Our target is a bacterial antitoxin of the YwqK family, from Actinomycetes, or possibly just one domain of it. The site lies across its beta strands and adjoining loops, where aromatic rings and leucines mix with charged side chains.

Here is the target: MAEEYFKDGTVSGVGEYLDGERHGPWTFYFKNGSVKARGSYDSGQLDGEWIWHREAGGLLQQGAFVDGLQHGRWQRWHDTGNRLDDGFFERGKKSGEWVTYDKAGVEAKRKVYR

And here is the starting binder, a nanobody: QLQLVETGGGLVKPGGSLRLSCVVSGFEVFDYGMAWVRQAPGKELEWVSSIYGFLGKIYYEDSVKGRFTISTDNAKNTLYLQMSSLKPEDTAVYYCARLPLAPIGRRYWGQGTQVTVSS

Numbering runs sequentially along each chain, not by an antibody scheme. Nothing here was measured; the structures and the effects on binding are all computed. We compare each variant with the parent, meaning the best design so far, and swaps are always in the binder.

## P103Q

We begin in CDR3, where Pro103 rests on the target's Phe28 and its backbone hydrogen-bonds to target Arg22 and Tyr41. Glutamine is disfavored by the calculation. No reliable pose emerges, but proline's rigid ring may have helped position that backbone.

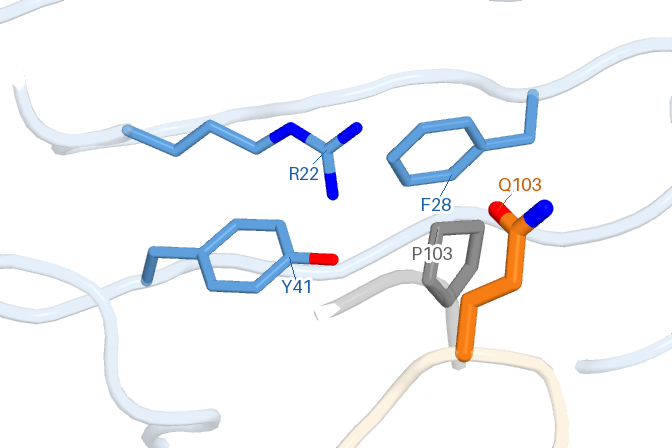
P103Q laid onto the parent's pose, with the old side chain gray, the new one orange, and target Arg22, Phe28 and Tyr41 blue. Only one of the repeated predictions is pictured each time, with dashes for its possible hydrogen bonds; a bond that most other predictions lack is treated as absent in the text.

## D31S + Y32N

In CDR1, Asp31 forms salt bridges with target Arg76 and Lys94, while Tyr32 touches and hydrogen-bonds to target Gln70. With serine and asparagine, the modelled interaction gets weaker. The pose is uncertain; losing the charge, the ring or both could be responsible.

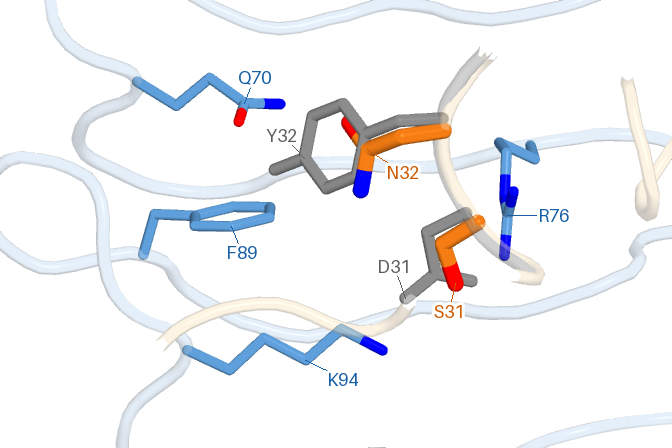
D31S + Y32N overlaid on the parent's pose, with target Gln70, Arg76, Phe89 and Lys94.

## F54L

Now to CDR2, where Phe54 lies against target Leu60 and Arg76. Leucine is predicted to be advantageous, and we carry it forward. It keeps those neighbors, reaches target Gln61 and adds a backbone hydrogen bond to target Arg54. Perhaps the smaller side chain lets the loop settle closer.

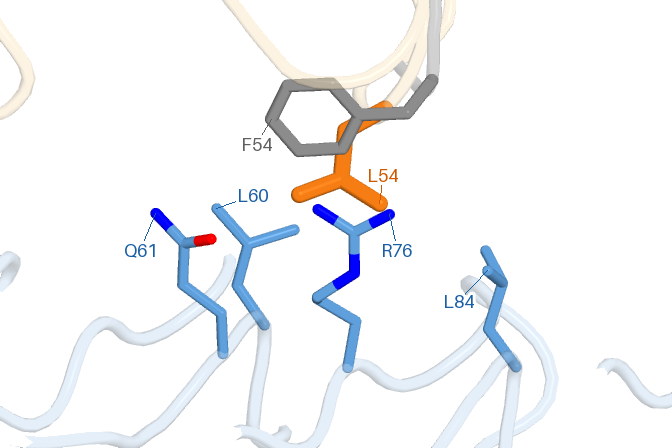
F54L among target Leu60, Gln61, Arg76 and Leu84.

## L101H

Leu101 in CDR3 nestles against target Phe65 and Gln70, its backbone hydrogen-bonded to target Trp52. Histidine is computed to be strongly unfavorable. We have no dependable pose, but a polar ring plausibly suits this greasy spot poorly.

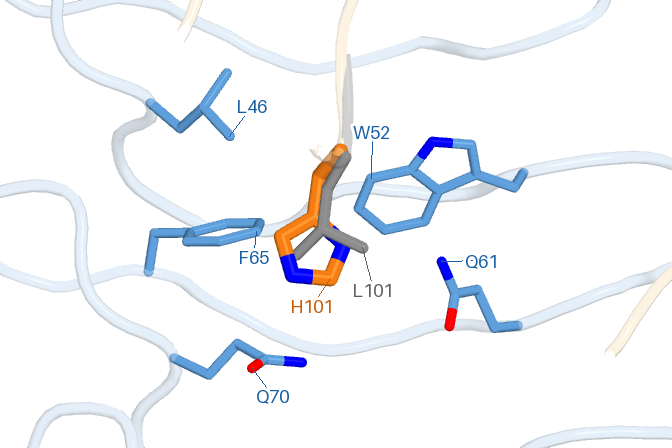
L101H near target Trp52, Phe65 and Gln70.

## L55I + P103D

Leu55 in CDR2 touches target Leu60, and Pro103 sits on target Phe28. With isoleucine and aspartate, the modelled interaction gets much weaker. The binder cannot be placed reliably. An acid against an aromatic face could be costly, though we cannot separate the swaps.

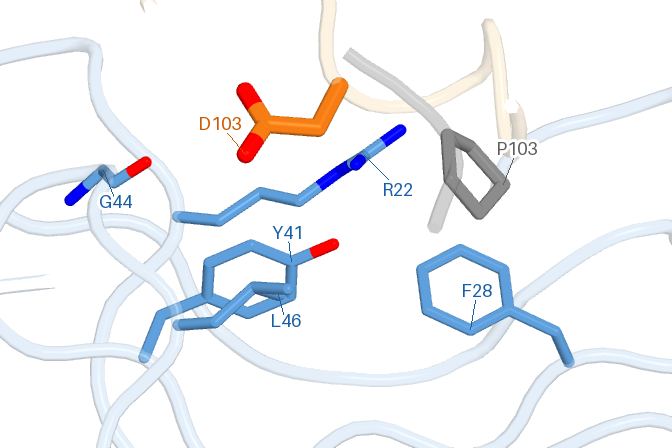
P103D beside target Arg22, Phe28 and Tyr41.

## D31E + R106Y

Here we lengthen the acid that pairs with target Arg76 and Lys94, and replace CDR3's Arg106, which only grazes target Gln45. The calculation heavily disfavors the pair and leaves the pose unresolved. The salt bridges may depend on reach as well as charge, or the arginine may matter more than its light contact suggests.

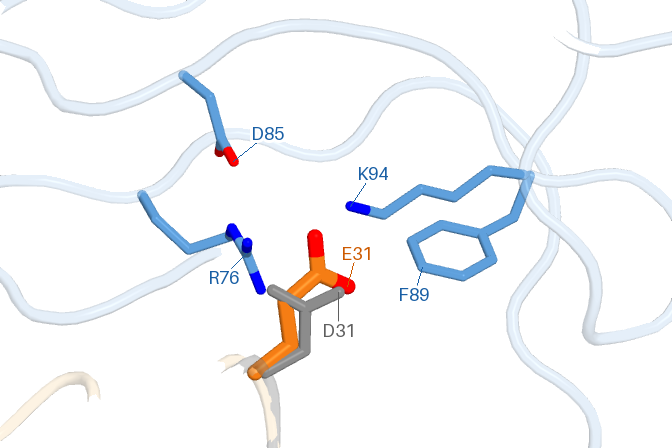
D31E superimposed on the parent's pose, with target Arg76, Asp85 and Lys94.

## P103D + I104G

Aspartate again replaces the proline over target Phe28, while Ile104, which leans on target Arg22, becomes glycine. This is predicted to be very damaging. Without a trustworthy pose, we can only suspect the acid, or a loop made too flexible by losing proline and gaining glycine.

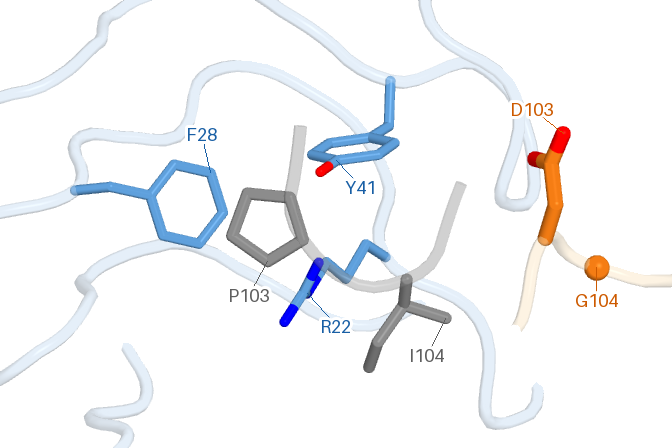
P103D + I104G laid onto the parent's pose, near target Arg22, Phe28 and Tyr41.

## A102M + I104G

Ala102 in CDR3 touches target Leu46 and Trp50. We make it methionine, and again remove the Ile104 side chain from target Arg22. The modelled interaction gets much stronger, and this becomes the parent.

Met102 keeps alanine's partners and extends to target Phe28, Ala37 and Trp52, while Gly104 merely skims the surface. Binder Arg106 gains a hydrogen bond to the backbone of target Asp67, although the backbone bonds to target Trp52 and Arg22 go, as does the contact with target Gln61. Filling an aromatic hollow is a likely benefit, but glycine may share the credit by letting the loop adjust.

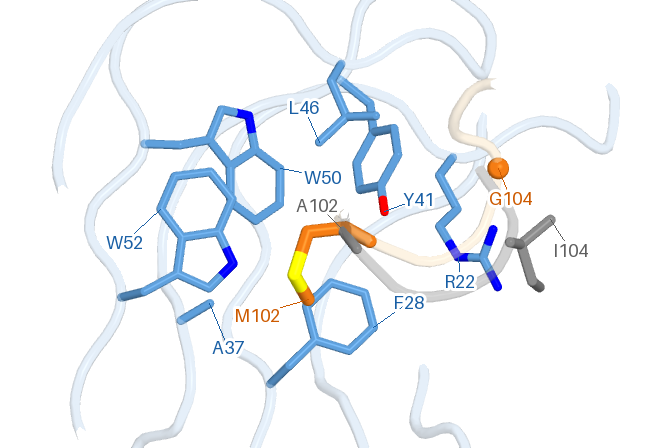
A102M + I104G with target Arg22, Phe28, Leu46, Trp50 and Trp52.

## M102I + G104F

Next, the methionine in that hollow becomes isoleucine, and Gly104, which brushes target Arg22, Gly44 and Leu46, becomes phenylalanine. The result is computed to be highly unfavorable. Ile102 loses target Ala37, Phe104 finds little to touch, and binder Tyr32 and Leu101 no longer press against target Gln70. The new shapes may displace the loop.

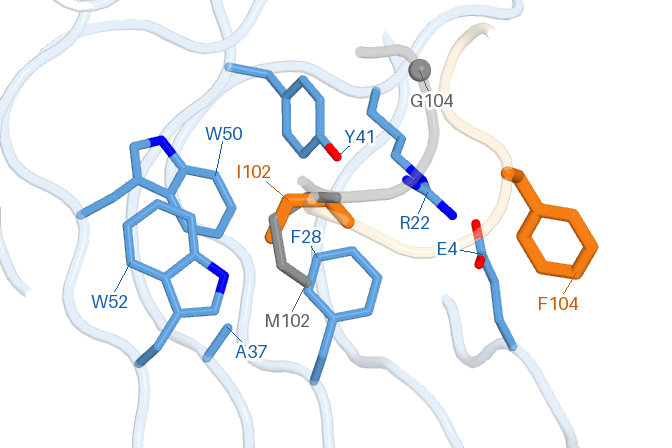
M102I + G104F with target Glu4, Arg22, Phe28, Ala37 and Trp50.

## P103Y + G104L

What if we enlarge both Pro103, on target Phe28, and the lightly engaged Gly104? The calculation strongly disfavors it. Tyr103 moves to target Lys36, and Leu104 meets target Phe28, Leu46, Trp50 and Trp52, methionine's partners in the parent. Binder Arg106 loses its bond to target Asp67. This suggests a rearranged loop whose new contacts do not repay the cost.

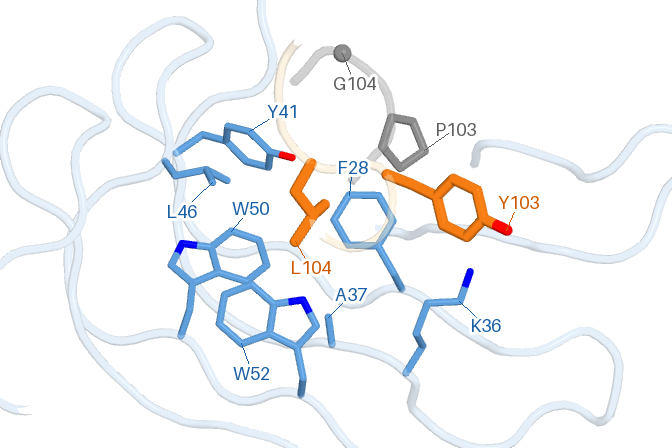
P103Y + G104L, with the parent laid onto the new pose, near target Phe28, Lys36 and Trp50.

## D31W + L55Y

Aromatic rings now replace Asp31, the partner of target Arg76 and Lys94, and Leu55, the neighbor of target Leu60. The predicted damage is large, and no clear pose results. Tryptophan cannot form those salt bridges, a plausible cause, though tyrosine's bulk may contribute.

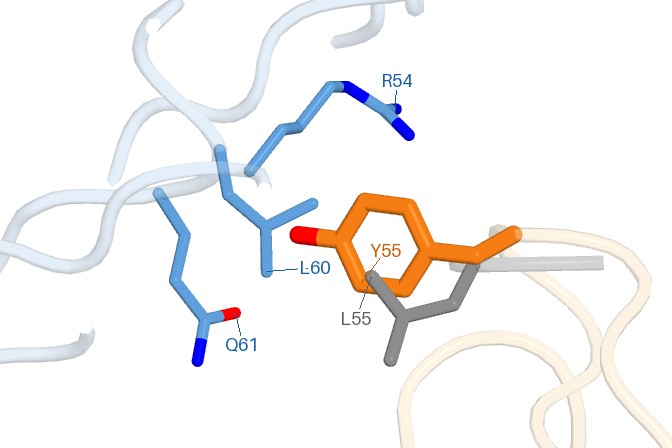
L55Y overlaid on the parent's pose, beside target Arg54, Leu60 and Gln61.

## E28S + Y32E

Glu28 in CDR1 forms salt bridges with target Lys94 and Lys111 and a hydrogen bond with target Tyr113; Tyr32 holds target Gln70. Swapping both makes the modelled interaction far weaker. The geometry is uncertain, but net charge is unchanged, so the acid's location or the lost ring probably matters.

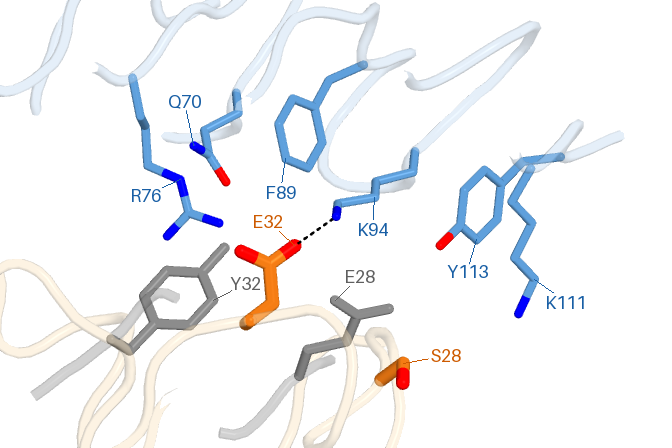
E28S + Y32E with target Gln70, Lys94, Lys111 and Tyr113.

## L55V + R106Y

Leu55 contacts target Leu60, and in this parent Arg106 lies along target Leu69 while bonding to the backbone of target Asp67. Valine and tyrosine together are sharply disfavored by the calculation, with no convincing pose. Both variants carrying R106Y fare badly, which casts suspicion on it without isolating it.

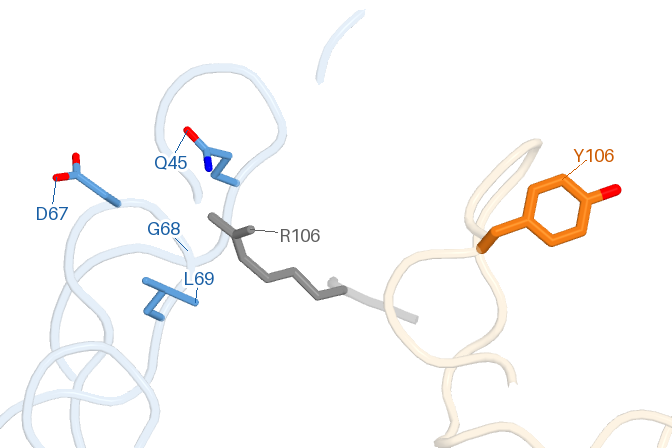
R106Y superimposed on the parent's pose, near target Gln45, Asp67 and Leu69.

## M102I

This time only Met102 changes, amid target Phe28, Ala37, Leu46, Trp50 and Trp52. Isoleucine is computed to be unfavorable. It loses touch with Trp52, although binder Leu101 regains its backbone bond there and meets target Trp74. A long, flexible side chain seems to fit better than a shorter, branched one.

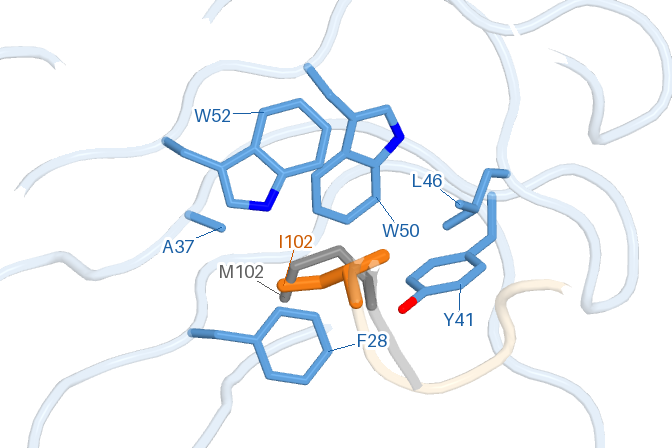
M102I among target Phe28, Ala37, Leu46, Trp50 and Trp52.

## L55E + P103R

We put charges in place of Leu55, beside target Leu60, and Pro103, which contacts target Phe28 and Tyr41. The calculation favors this variant, and both swaps are kept.

Arg103 preserves proline's contacts and adds a salt bridge to target Glu4 and a hydrogen bond to target Ser12. It also lies against target Arg22, despite their like charge. Binder Glu55 still touches Leu60. Elsewhere, backbone bonds to target Arg54 and Trp52 form, while Met102 gives up target Ala37, Leu46 and Trp52. Arginine's reach to polar partners is the likelier explanation, but neither swap is tried alone.

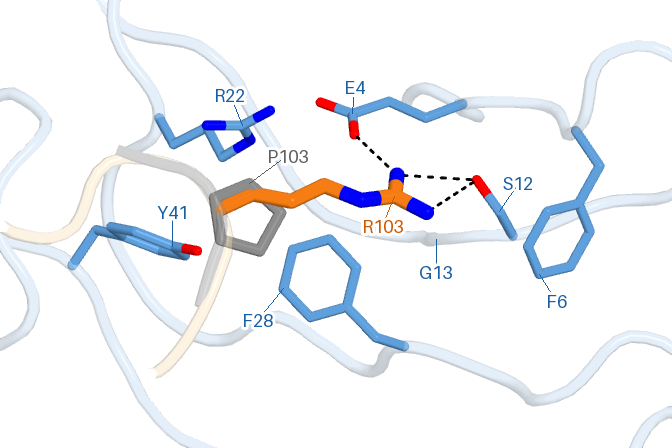
P103R with target Glu4, Ser12, Arg22, Phe28 and Tyr41.

## E28Q + L101P

Glutamine neutralizes Glu28, which pairs with target Lys94 and Lys111, and proline replaces Leu101, which engages target Trp52, Phe65 and Gln70. The combination is predicted to be severely damaging. Gln28 makes no lasting contact. Pro101 touches Trp52 and Phe65 but lacks the backbone hydrogen bond, and binder Arg103 loses target Glu4, Ser12 and Phe28. Both the missing charge and a distorted CDR3 may contribute.

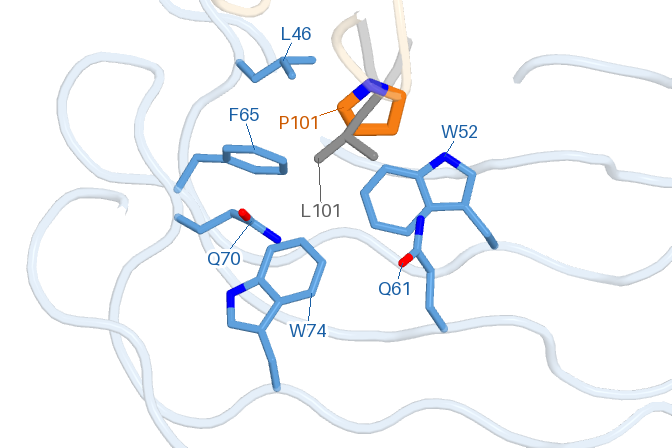
L101P near target Trp52, Phe65 and Gln70.

## What the target asks for

The best design overall carries F54L + L55E + A102M + P103R + I104G. Its interface is modelled with confidence, and its predicted interaction is far stronger than that of the start.

Here is its sequence: QLQLVETGGGLVKPGGSLRLSCVVSGFEVFDYGMAWVRQAPGKELEWVSSIYGLEGKIYYEDSVKGRFTISTDNAKNTLYLQMSSLKPEDTAVYYCARLPLMRGGRRYWGQGTQVTVSS

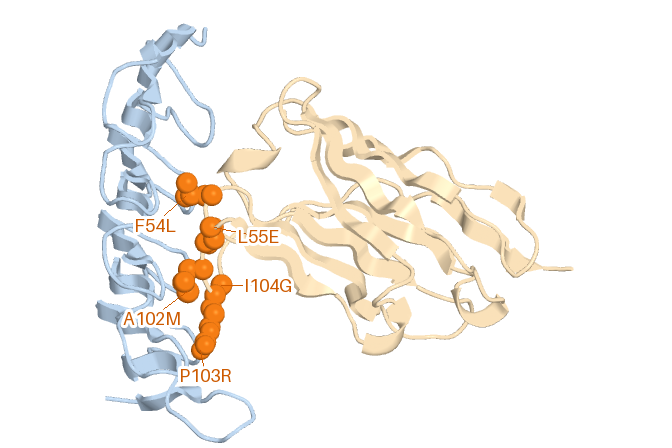
The whole final complex, with the target pale blue, the binder pale orange and side chains that differ from the start as orange spheres.

So what do the predictions favor? In the binder's CDR1, they favor the acids Glu28 and Asp31 facing the target's basic patch of Arg76, Lys94 and Lys111, with Tyr32 against target Gln70. In CDR2, they prefer leucine to phenylalanine at 54. Glutamate at 55 is accepted, at least alongside Arg103.

In CDR3, they favor leucine at 101 against target Phe65 and flexible methionine at 102 by target Phe28 and Trp50, accompanied by glycine at 104. Position 103 does well with proline or, in the best design, an arginine long enough to reach target Glu4. Arg106 supplies a hydrogen bond to the target's backbone.

They argue against histidine at 101, isoleucine in place of Met102, and glutamine at 103. More tentatively, since the evidence comes from paired swaps, they suggest avoiding changes to the CDR1 acids or Tyr32, proline at 101, aspartate or tyrosine at 103, bulk at 104, and tyrosine at 106.